# Mutating a nanobody against a PTS IIA component

The target is the glucose-subfamily PTS system IIA component from Holdemania.

Target sequence: MFNLLKKKETEPTVLAPCDGRIVPLEQVKDATFSQKMMGDGFAVMPAGEYIVAPFKGTVLMVFPTLHAIGLRAEDGLEFLIHIGMDTVNEKGKGFECFVREGDKIKPGTTLIHFDREALQAKGYDMTIPCVITNGTEFSITRLITAENAKAGKTSVLTYSQNRG

Starting nanobody, numbered sequentially: QVQLQESGGGLVQAGGSLRLSCAASGTNLRFMLMGWYRQAPGKEREFVATIGNNQRTYYADSVKGRFTISRDNAKNTVYLQMNSLKPEDTAVYYCAVRLTISSRAGYWGQGTQVTVSS

The predicted pose of the binder on its target:
């Protein structure tokens, strides 16, 4: 009881990785994400053109086509950010990455620029699924939808580590 | 960067079973779907089943209830248990490692033949 009262710390959180509207993952049109095949999470309908780190941690993977990035939080949470639907087909055109695998990151660290207007003009759905990929170890405790989330500032989900 | 090796195909009578295996090697497989596609002679390659690193599964309607996909993350190996096989299941079965179910980008195995005789 006493230790529970002393643990009024904030739950671990994931910040918005891009400016925009935060929506439930079920609204993504690709079954890969809407059926949670890659994990549970949220999606951003972007208003901005930058992906920033949503937490302190490290870069696990930058996809060669630069449209997706995998991250690890300090507590071991693994997180995938996938920029747009089928944008792998651009083979990196319209994307620029400012980090590499192994780099340390903190909330707000710039990760990827994407040319949102150019990609939308080509007909891409630019919805950005953001998912916890190690859901056997971590569970979402709260999802916070938002109309105008700010990259690196707005809290969008909280989570907890599952007991083994 | 990703290499795939399929095994387990063969000839089986209708109503029988086969188990396919696919071992994957490479980096960052934890962020990718592993799964199976198939191609019958003269037909386009079609989706069969996929499984994520979190063990969540998704099946084509034509195989639901008959096929079971599983994944051993420690071995980076995916299995397809095929029960109640029908002649229309005859195809070359391809292992795939992909970011999304619908994407054409990804890694493919060489394929393994499954033949179901009536």
């Amino acid at each position: 009881m006493f230790n529970l009262l002393k643990k009024k710390e904030t739950e671990p959180t994931v910040l918005a990785p891009c400016d925009g509207r935060i929506v439930p993952l079920e609204q993504v049109k690709d079954a890969t994400f809407s059926q949670k095949m890659m994990g549970d999470g949220f999606a951003v309908m972007p208003a901005g053109e930058y992906i920033v780190a949503p937490f302190k941690g490290t870069v696990l993977m930058v996809f060669p086509t630069l449209h997706a990035i995998g991250l690890r939080a300090e507590d071991g949470l693994e997180f995938l950010i996938h920029i747009g639907m089928d944008t792998v087909n651009e083979k990196g055109k319209g994307f620029e990455c400012f980090v590499r695998e192994g780099d340390k990151i903190k909330p707000g660290t710039t990760l990827i620029h994407f040319d949102r207007e150019a990609l939308q003009a080509k007909g891409y759905d630019m919805t950005i699924p953001c998912v916890i990929t190690n859901g056997t170890e971590f569970s979402i405790t709260r999802l916070i939808t938002a109309e105008n989330a700010k990259a690196g500032k707005t809290s969008v989900l909280t989570y907890s580590q599952n007991r083994g | 960067q990703v290499q795939l090796q399929e095994s387990g195909g063969g000839l089986v009578q209708a109503g029988g079973s086969l188990r396919l295996s696919c071992a994957a090697s490479g980096t960052n497989l934890r962020f990718m779907l592993m799964g199976w596609y198939r191609q019958a002679p003269g037909k386009e390659r079609e989706f069969v089943a996929t499984i994520g690193n979190n063990q969540r599964t998704y099946y084509a309607d034509s195989v639901k209830g008959r096929f079971t996909i599983s994944r051993d993350n420690a071995k980076n190996t995916v299995y397809l248990q095929m029960n109640s096989l029908k002649p229309e299941d005859t195809a070359v079965y391809y292992c795939a490692v992909r970011l999304t179910i619908s994407s054409r980008a990804g890694y493919w195995g060489q394929g393994t033949q499954v033949t179901v005789s009536s």

All structures and binding effects here are model predictions, and experiments might show something different.

## Step 1: N28Q, L33R, Y58F, T100V

The starting nanobody is the first template. It receives N to Q at position 28, L to R at 33, Y to F at 58 and T to V at 100. The original residues touch target M61, T32, F33, Q35, M37 and M38.

With these mutations in place, predicted engagement is far worse, and the template stays. No reliable pose emerges. Arginine may suit the methionine-rich surface poorly, but its effect is not isolated.

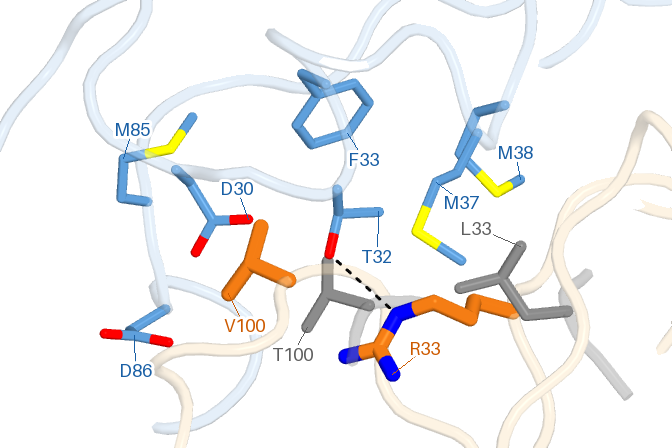
Mutations T100V and L33R near target T32, F33 and M37, with old side chains gray, new ones orange and target residues blue. Dashes in these pictures mark polar contacts in a single prediction; the text follows the consensus of the predictions, so the two can differ.

## Step 2: N28G, F31Y, L99G, I101T

The mutations are N to G at position 28, F to Y at 31, L to G at 99 and I to T at 101. Binder F31 lies against target L60, M61, F63, G70, L80 and T133; the others meet target M61, F63, H67, A31 and T32.

Relative to the template, computed binding deteriorates sharply. The variant has no dependable pose and is dropped. The glycines may sacrifice packing and loosen their loops.

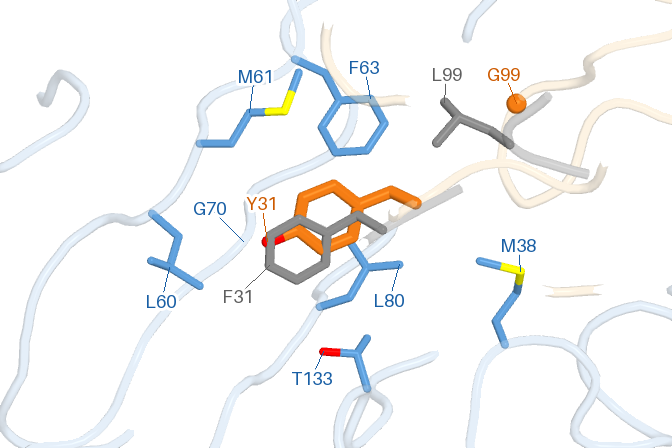
Mutations F31Y and L99G near target L60, F63 and L80.

## Step 3: N53R

N to R at position 53 replaces a CDR2 residue that grazes target T133.

Under this mutation, the modelled interface becomes neither stronger nor weaker, so the template stays. Arginine forms a salt bridge with target E78, a gain perhaps offset by the cost of shedding water.

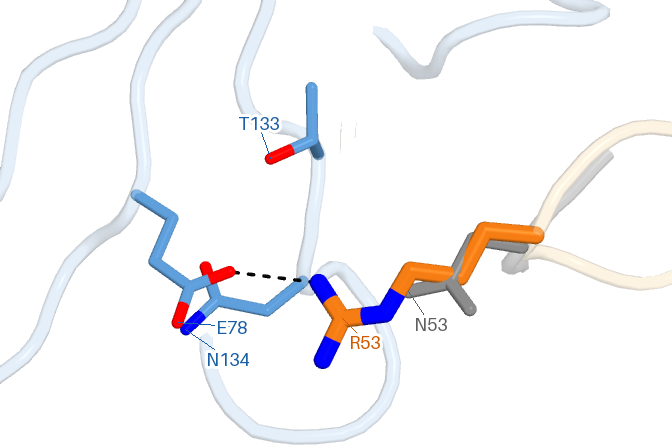
Mutation N53R near target E78 and T133.

## Step 4: I101T

I to T at position 101 alters a CDR3 residue that rests on target A31 and hydrogen-bonds through its backbone to target T32.

With threonine in place, predicted engagement matches the template's, and isoleucine is retained. The backbone bond survives, and a new hydrogen bond to target T32 may compensate for lost packing.

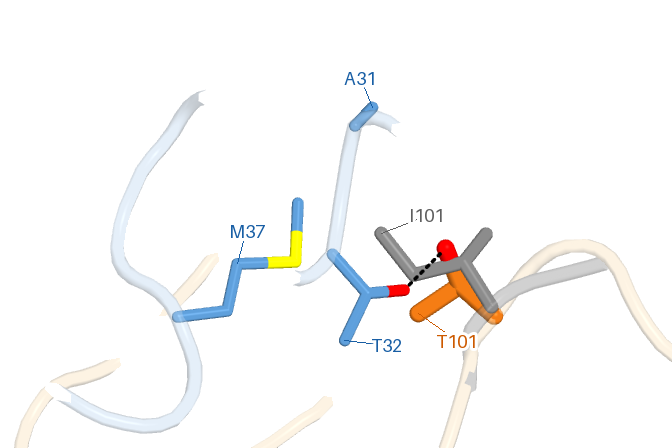
Mutation I101T near target A31 and T32.

## Step 5: M32Y, N53R, Y58R, R104P

This step combines M to Y at position 32, N to R at 53, Y to R at 58 and R to P at 104. Binder M32 and N53 brush target M38 and T133, binder Y58 meets target Q35 and M37, and binder R104 has no lasting contact.

Predicted binding improves, making this the template. Binder Y32 packs against target M61 and F63. Binder R53 pairs with target E78 and hydrogen-bonds to the target backbone at M37 and T133. Binder R58 still touches target M37, while the proline skims target V88 and N89. Since R53 alone is neutral, the new aromatic packing is a plausible but unproven contributor.

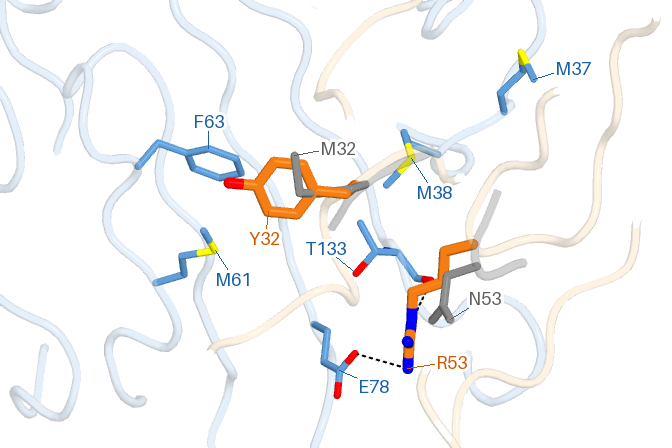
Mutations N53R and M32Y near target M61, F63 and E78.

## Step 6: R30Q, A105Y

R to Q at position 30 accompanies A to Y at 105. Binder R30 touches target L60 and pairs with target E78, but sits near the target's positive R72. Binder A105 has no steady partner.

Under these mutations, the computed interface becomes stronger, and both enter the template. Glutamine rests against target E78, and tyrosine reaches target P64 and V88. Reduced repulsion, added packing or both may outweigh losing the salt bridge and some CDR2 contacts.

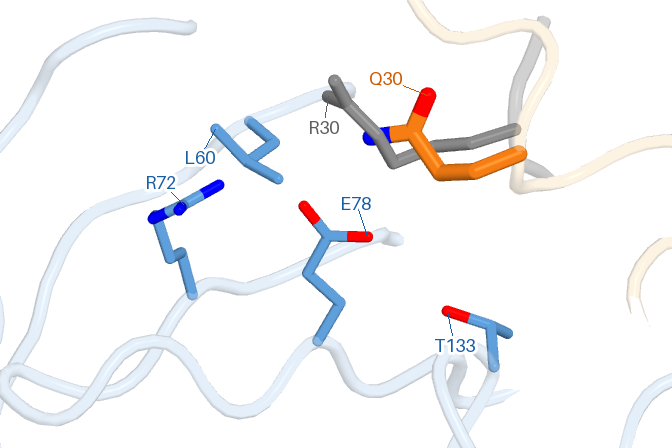
Mutation R30Q near target R72 and E78.

## Step 7: T57R

T to R at position 57 changes a CDR2 residue just within reach of target M37.

With arginine in place, the target is predicted to be engaged about equally well, and the template stands. Contact remains marginal, suggesting a peripheral position.

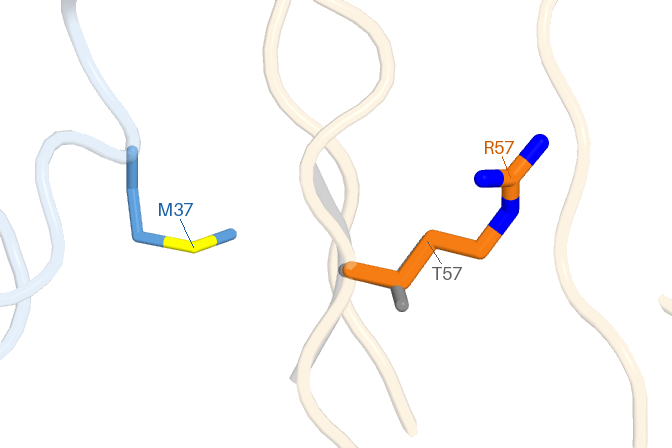
Mutation T57R near target M37.

## Step 8: N28F, F31Y, Y32L, R53S

The mutations are N to F at position 28, F to Y at 31, Y to L at 32 and R to S at 53. The three CDR1 residues cover the patch around target M61, with asparagine bonding to the target's L60 backbone; arginine pairs with target E78.

Modelled binding deteriorates greatly, and the set is discarded. That hydrogen bond and salt bridge vanish, and position 32 loses target M61. Binder F28 reaches target E101, and binder Y31 bonds to the target's L71 backbone, apparently without repaying the losses.

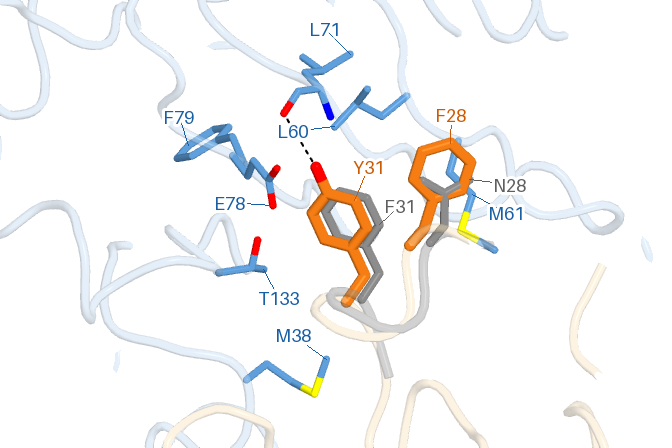
Mutations F31Y and N28F near target L60, M61 and L71.

## Step 9: N28F, F31L, Y32D, T57M

Here N to F at position 28 joins F to L at 31, Y to D at 32 and T to M at 57. The first three residues cover target L60, M61, F63 and L80; the threonine grazes target M37.

Under these mutations, the predicted interface becomes much weaker, so none is kept. No trustworthy pose results. Aspartate beside nonpolar residues and a smaller side chain at 31 are both suspects.

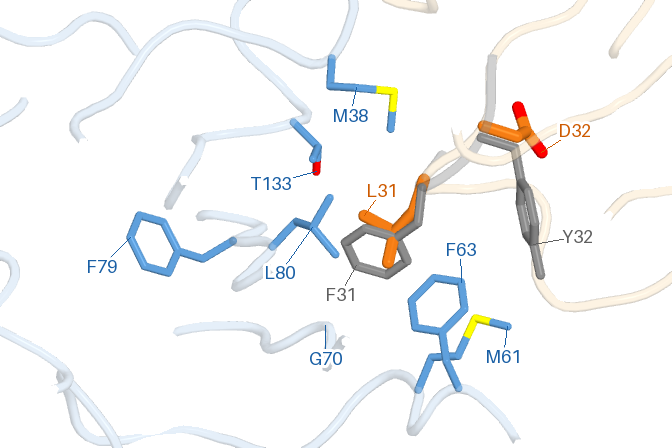
Mutations F31L and Y32D near target M61, F63 and L80.

## Step 10: F31T

F to T at position 31 replaces the ring lying against target L60, M61, G70, L80 and T133.

With threonine in place, computed engagement is far worse, and phenylalanine stays. The binder cannot be placed reliably, probably because a small polar side chain cannot cover this hydrophobic patch.

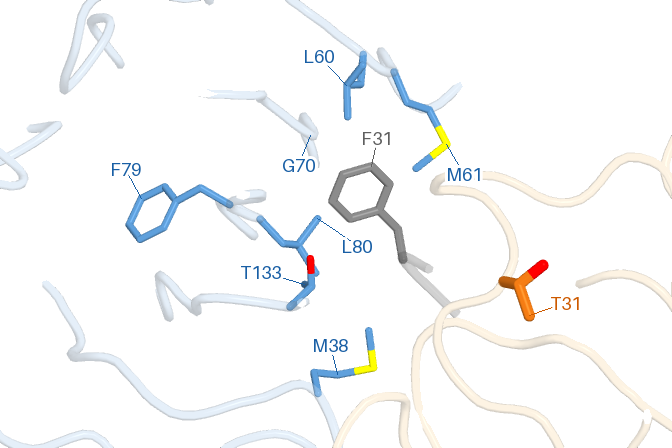
Mutation F31T, overlaid on the template's pose, near target L60, G70 and L80.

## Step 11: N28G, F31D, R53N, R56K

This step makes N to G at position 28, F to D at 31, R to N at 53 and R to K at 56. The CDR1 pair contacts the patch around target L60, while the arginines meet target E78, K36 and M37.

Predicted binding deteriorates severely, leaving the template unchanged. No clear pose is found. Placing a charge on the hydrophobic patch is a likely cause, though the other mutations may contribute.

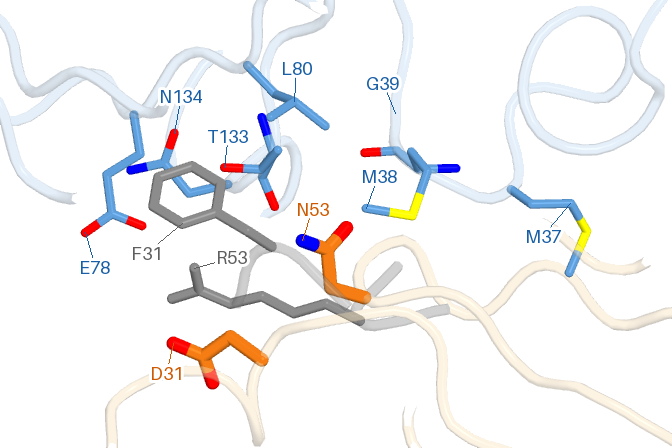
Mutations F31D and R53N, overlaid on the template's pose, near target E78 and L80.

## Step 12: R98Y

R to Y at position 98 changes a CDR3 residue with no persistent target contact.

Under this mutation, the modelled interface becomes stronger, and the variant becomes the template. Tyrosine also lacks steady contact, so the effect may be indirect, perhaps through loop shape. Binder F31, T100 and S102 gain contacts with target E78, H82 and D30, respectively, while binder Y105 leaves target P64.

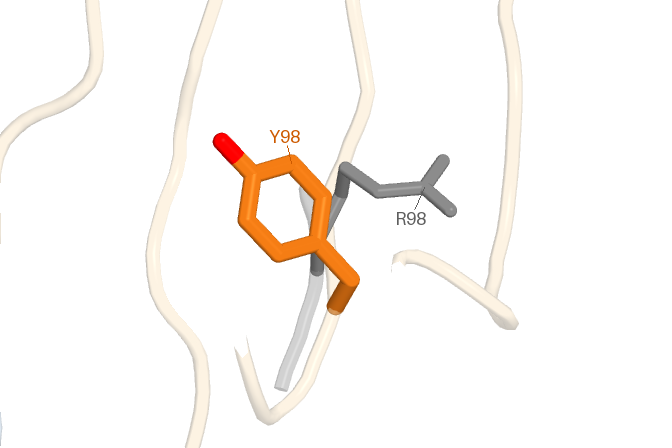
Mutation R98Y, with no target residue close enough to draw.

## Step 13: Q30R, Y32K, R58L, Y98D

The mutations are Q to R at position 30, Y to K at 32, R to L at 58 and Y to D at 98. Binder Q30 touches target E78, binder Y32 covers target M61 and F63, and the others make little or no contact.

With these in place, predicted engagement is far worse, and the template is retained. Leucine meets target Q35 and M37, and arginine regains its salt bridge, but lysine only brushes the target. Lost aromatic packing, repulsion from target R72 and the removal of binder Y98 could each matter.

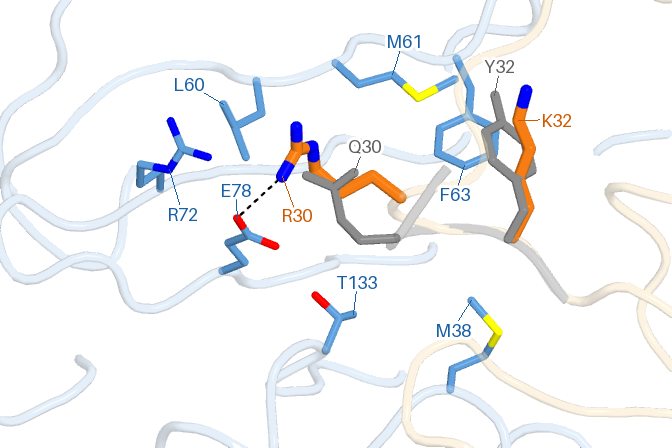
Mutations Q30R and Y32K near target M61, R72 and E78.

## Step 14: L33W

L to W at position 33 replaces a CDR1 residue nestled against target T32, M37 and M38.

Computed binding deteriorates steeply, so leucine remains. No convincing pose forms, suggesting that tryptophan is too bulky here.

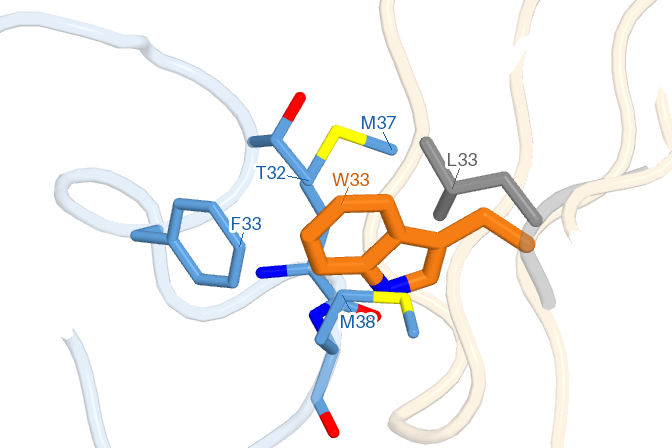
Mutation L33W, overlaid on the template's pose, near target T32, M37 and M38.

## Step 15: F31V, T50H, T100V, S103F

F to V at position 31 comes with T to H at 50, T to V at 100 and S to F at 103. Binder F31 covers the hydrophobic patch, the threonines touch target M37, T32, F33 and H82, and the serine hydrogen-bonds to target D86.

Under these mutations, the predicted interface becomes far weaker, and none is adopted. The pose is unresolved. Losing the ring at 31 or the hydroxyl at 103 may be responsible.

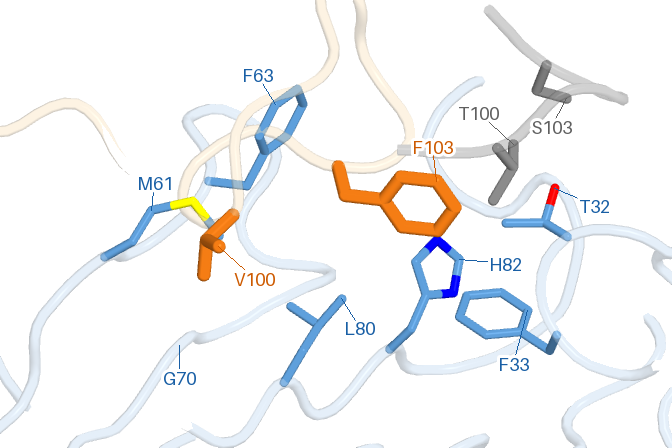
Mutations S103F and T100V, overlaid on the template's pose, with target F33, F63 and H82.

## What the target wants from a binder

The best design comes from step 12 and is predicted to bind far better than the start. It carries the new residues Q30, Y32, R53, R58, Y98, P104 and Y105.

Final sequence: QVQLQESGGGLVQAGGSLRLSCAASGTNLQFYLMGWYRQAPGKEREFVATIGRNQRTRYADSVKGRFTISRDNAKNTVYLQMNSLKPEDTAVYYCAVYLTISSPYGYWGQGTQVTVSS

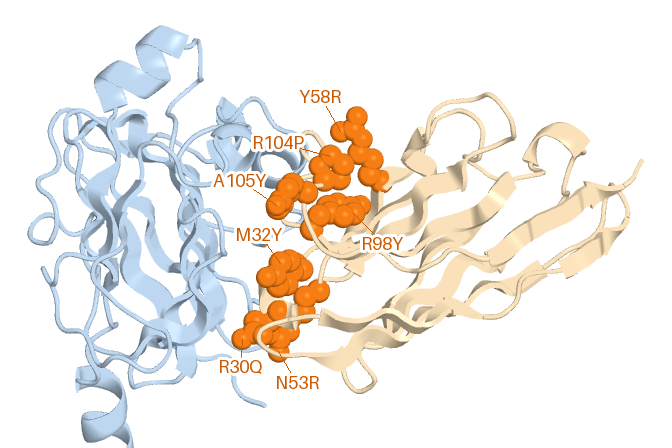
The final complex, with the target pale blue, the binder pale orange and mutated side chains as orange spheres.

The predictions favor a hydrophobic CDR1 core: phenylalanine at 31 against target L60 and L80, tyrosine at 32 over target M61 and F63, and a leucine-sized side chain at 33 beside target M37 and M38. Around it, they favor tyrosine at 98 and, tested only together, neutral glutamine at 30 and tyrosine at 105. Binder R53 pairs with target E78, though it brings no predicted gain alone, and serines 102 and 103 offer hydrogen bonds to target D30 and D86.

Binder positions 57 and 101 tolerate the substitutions tried. The predictions argue most clearly against a small polar residue at 31 or a bulky one at 33, and more tentatively against charges anywhere from 31 to 33.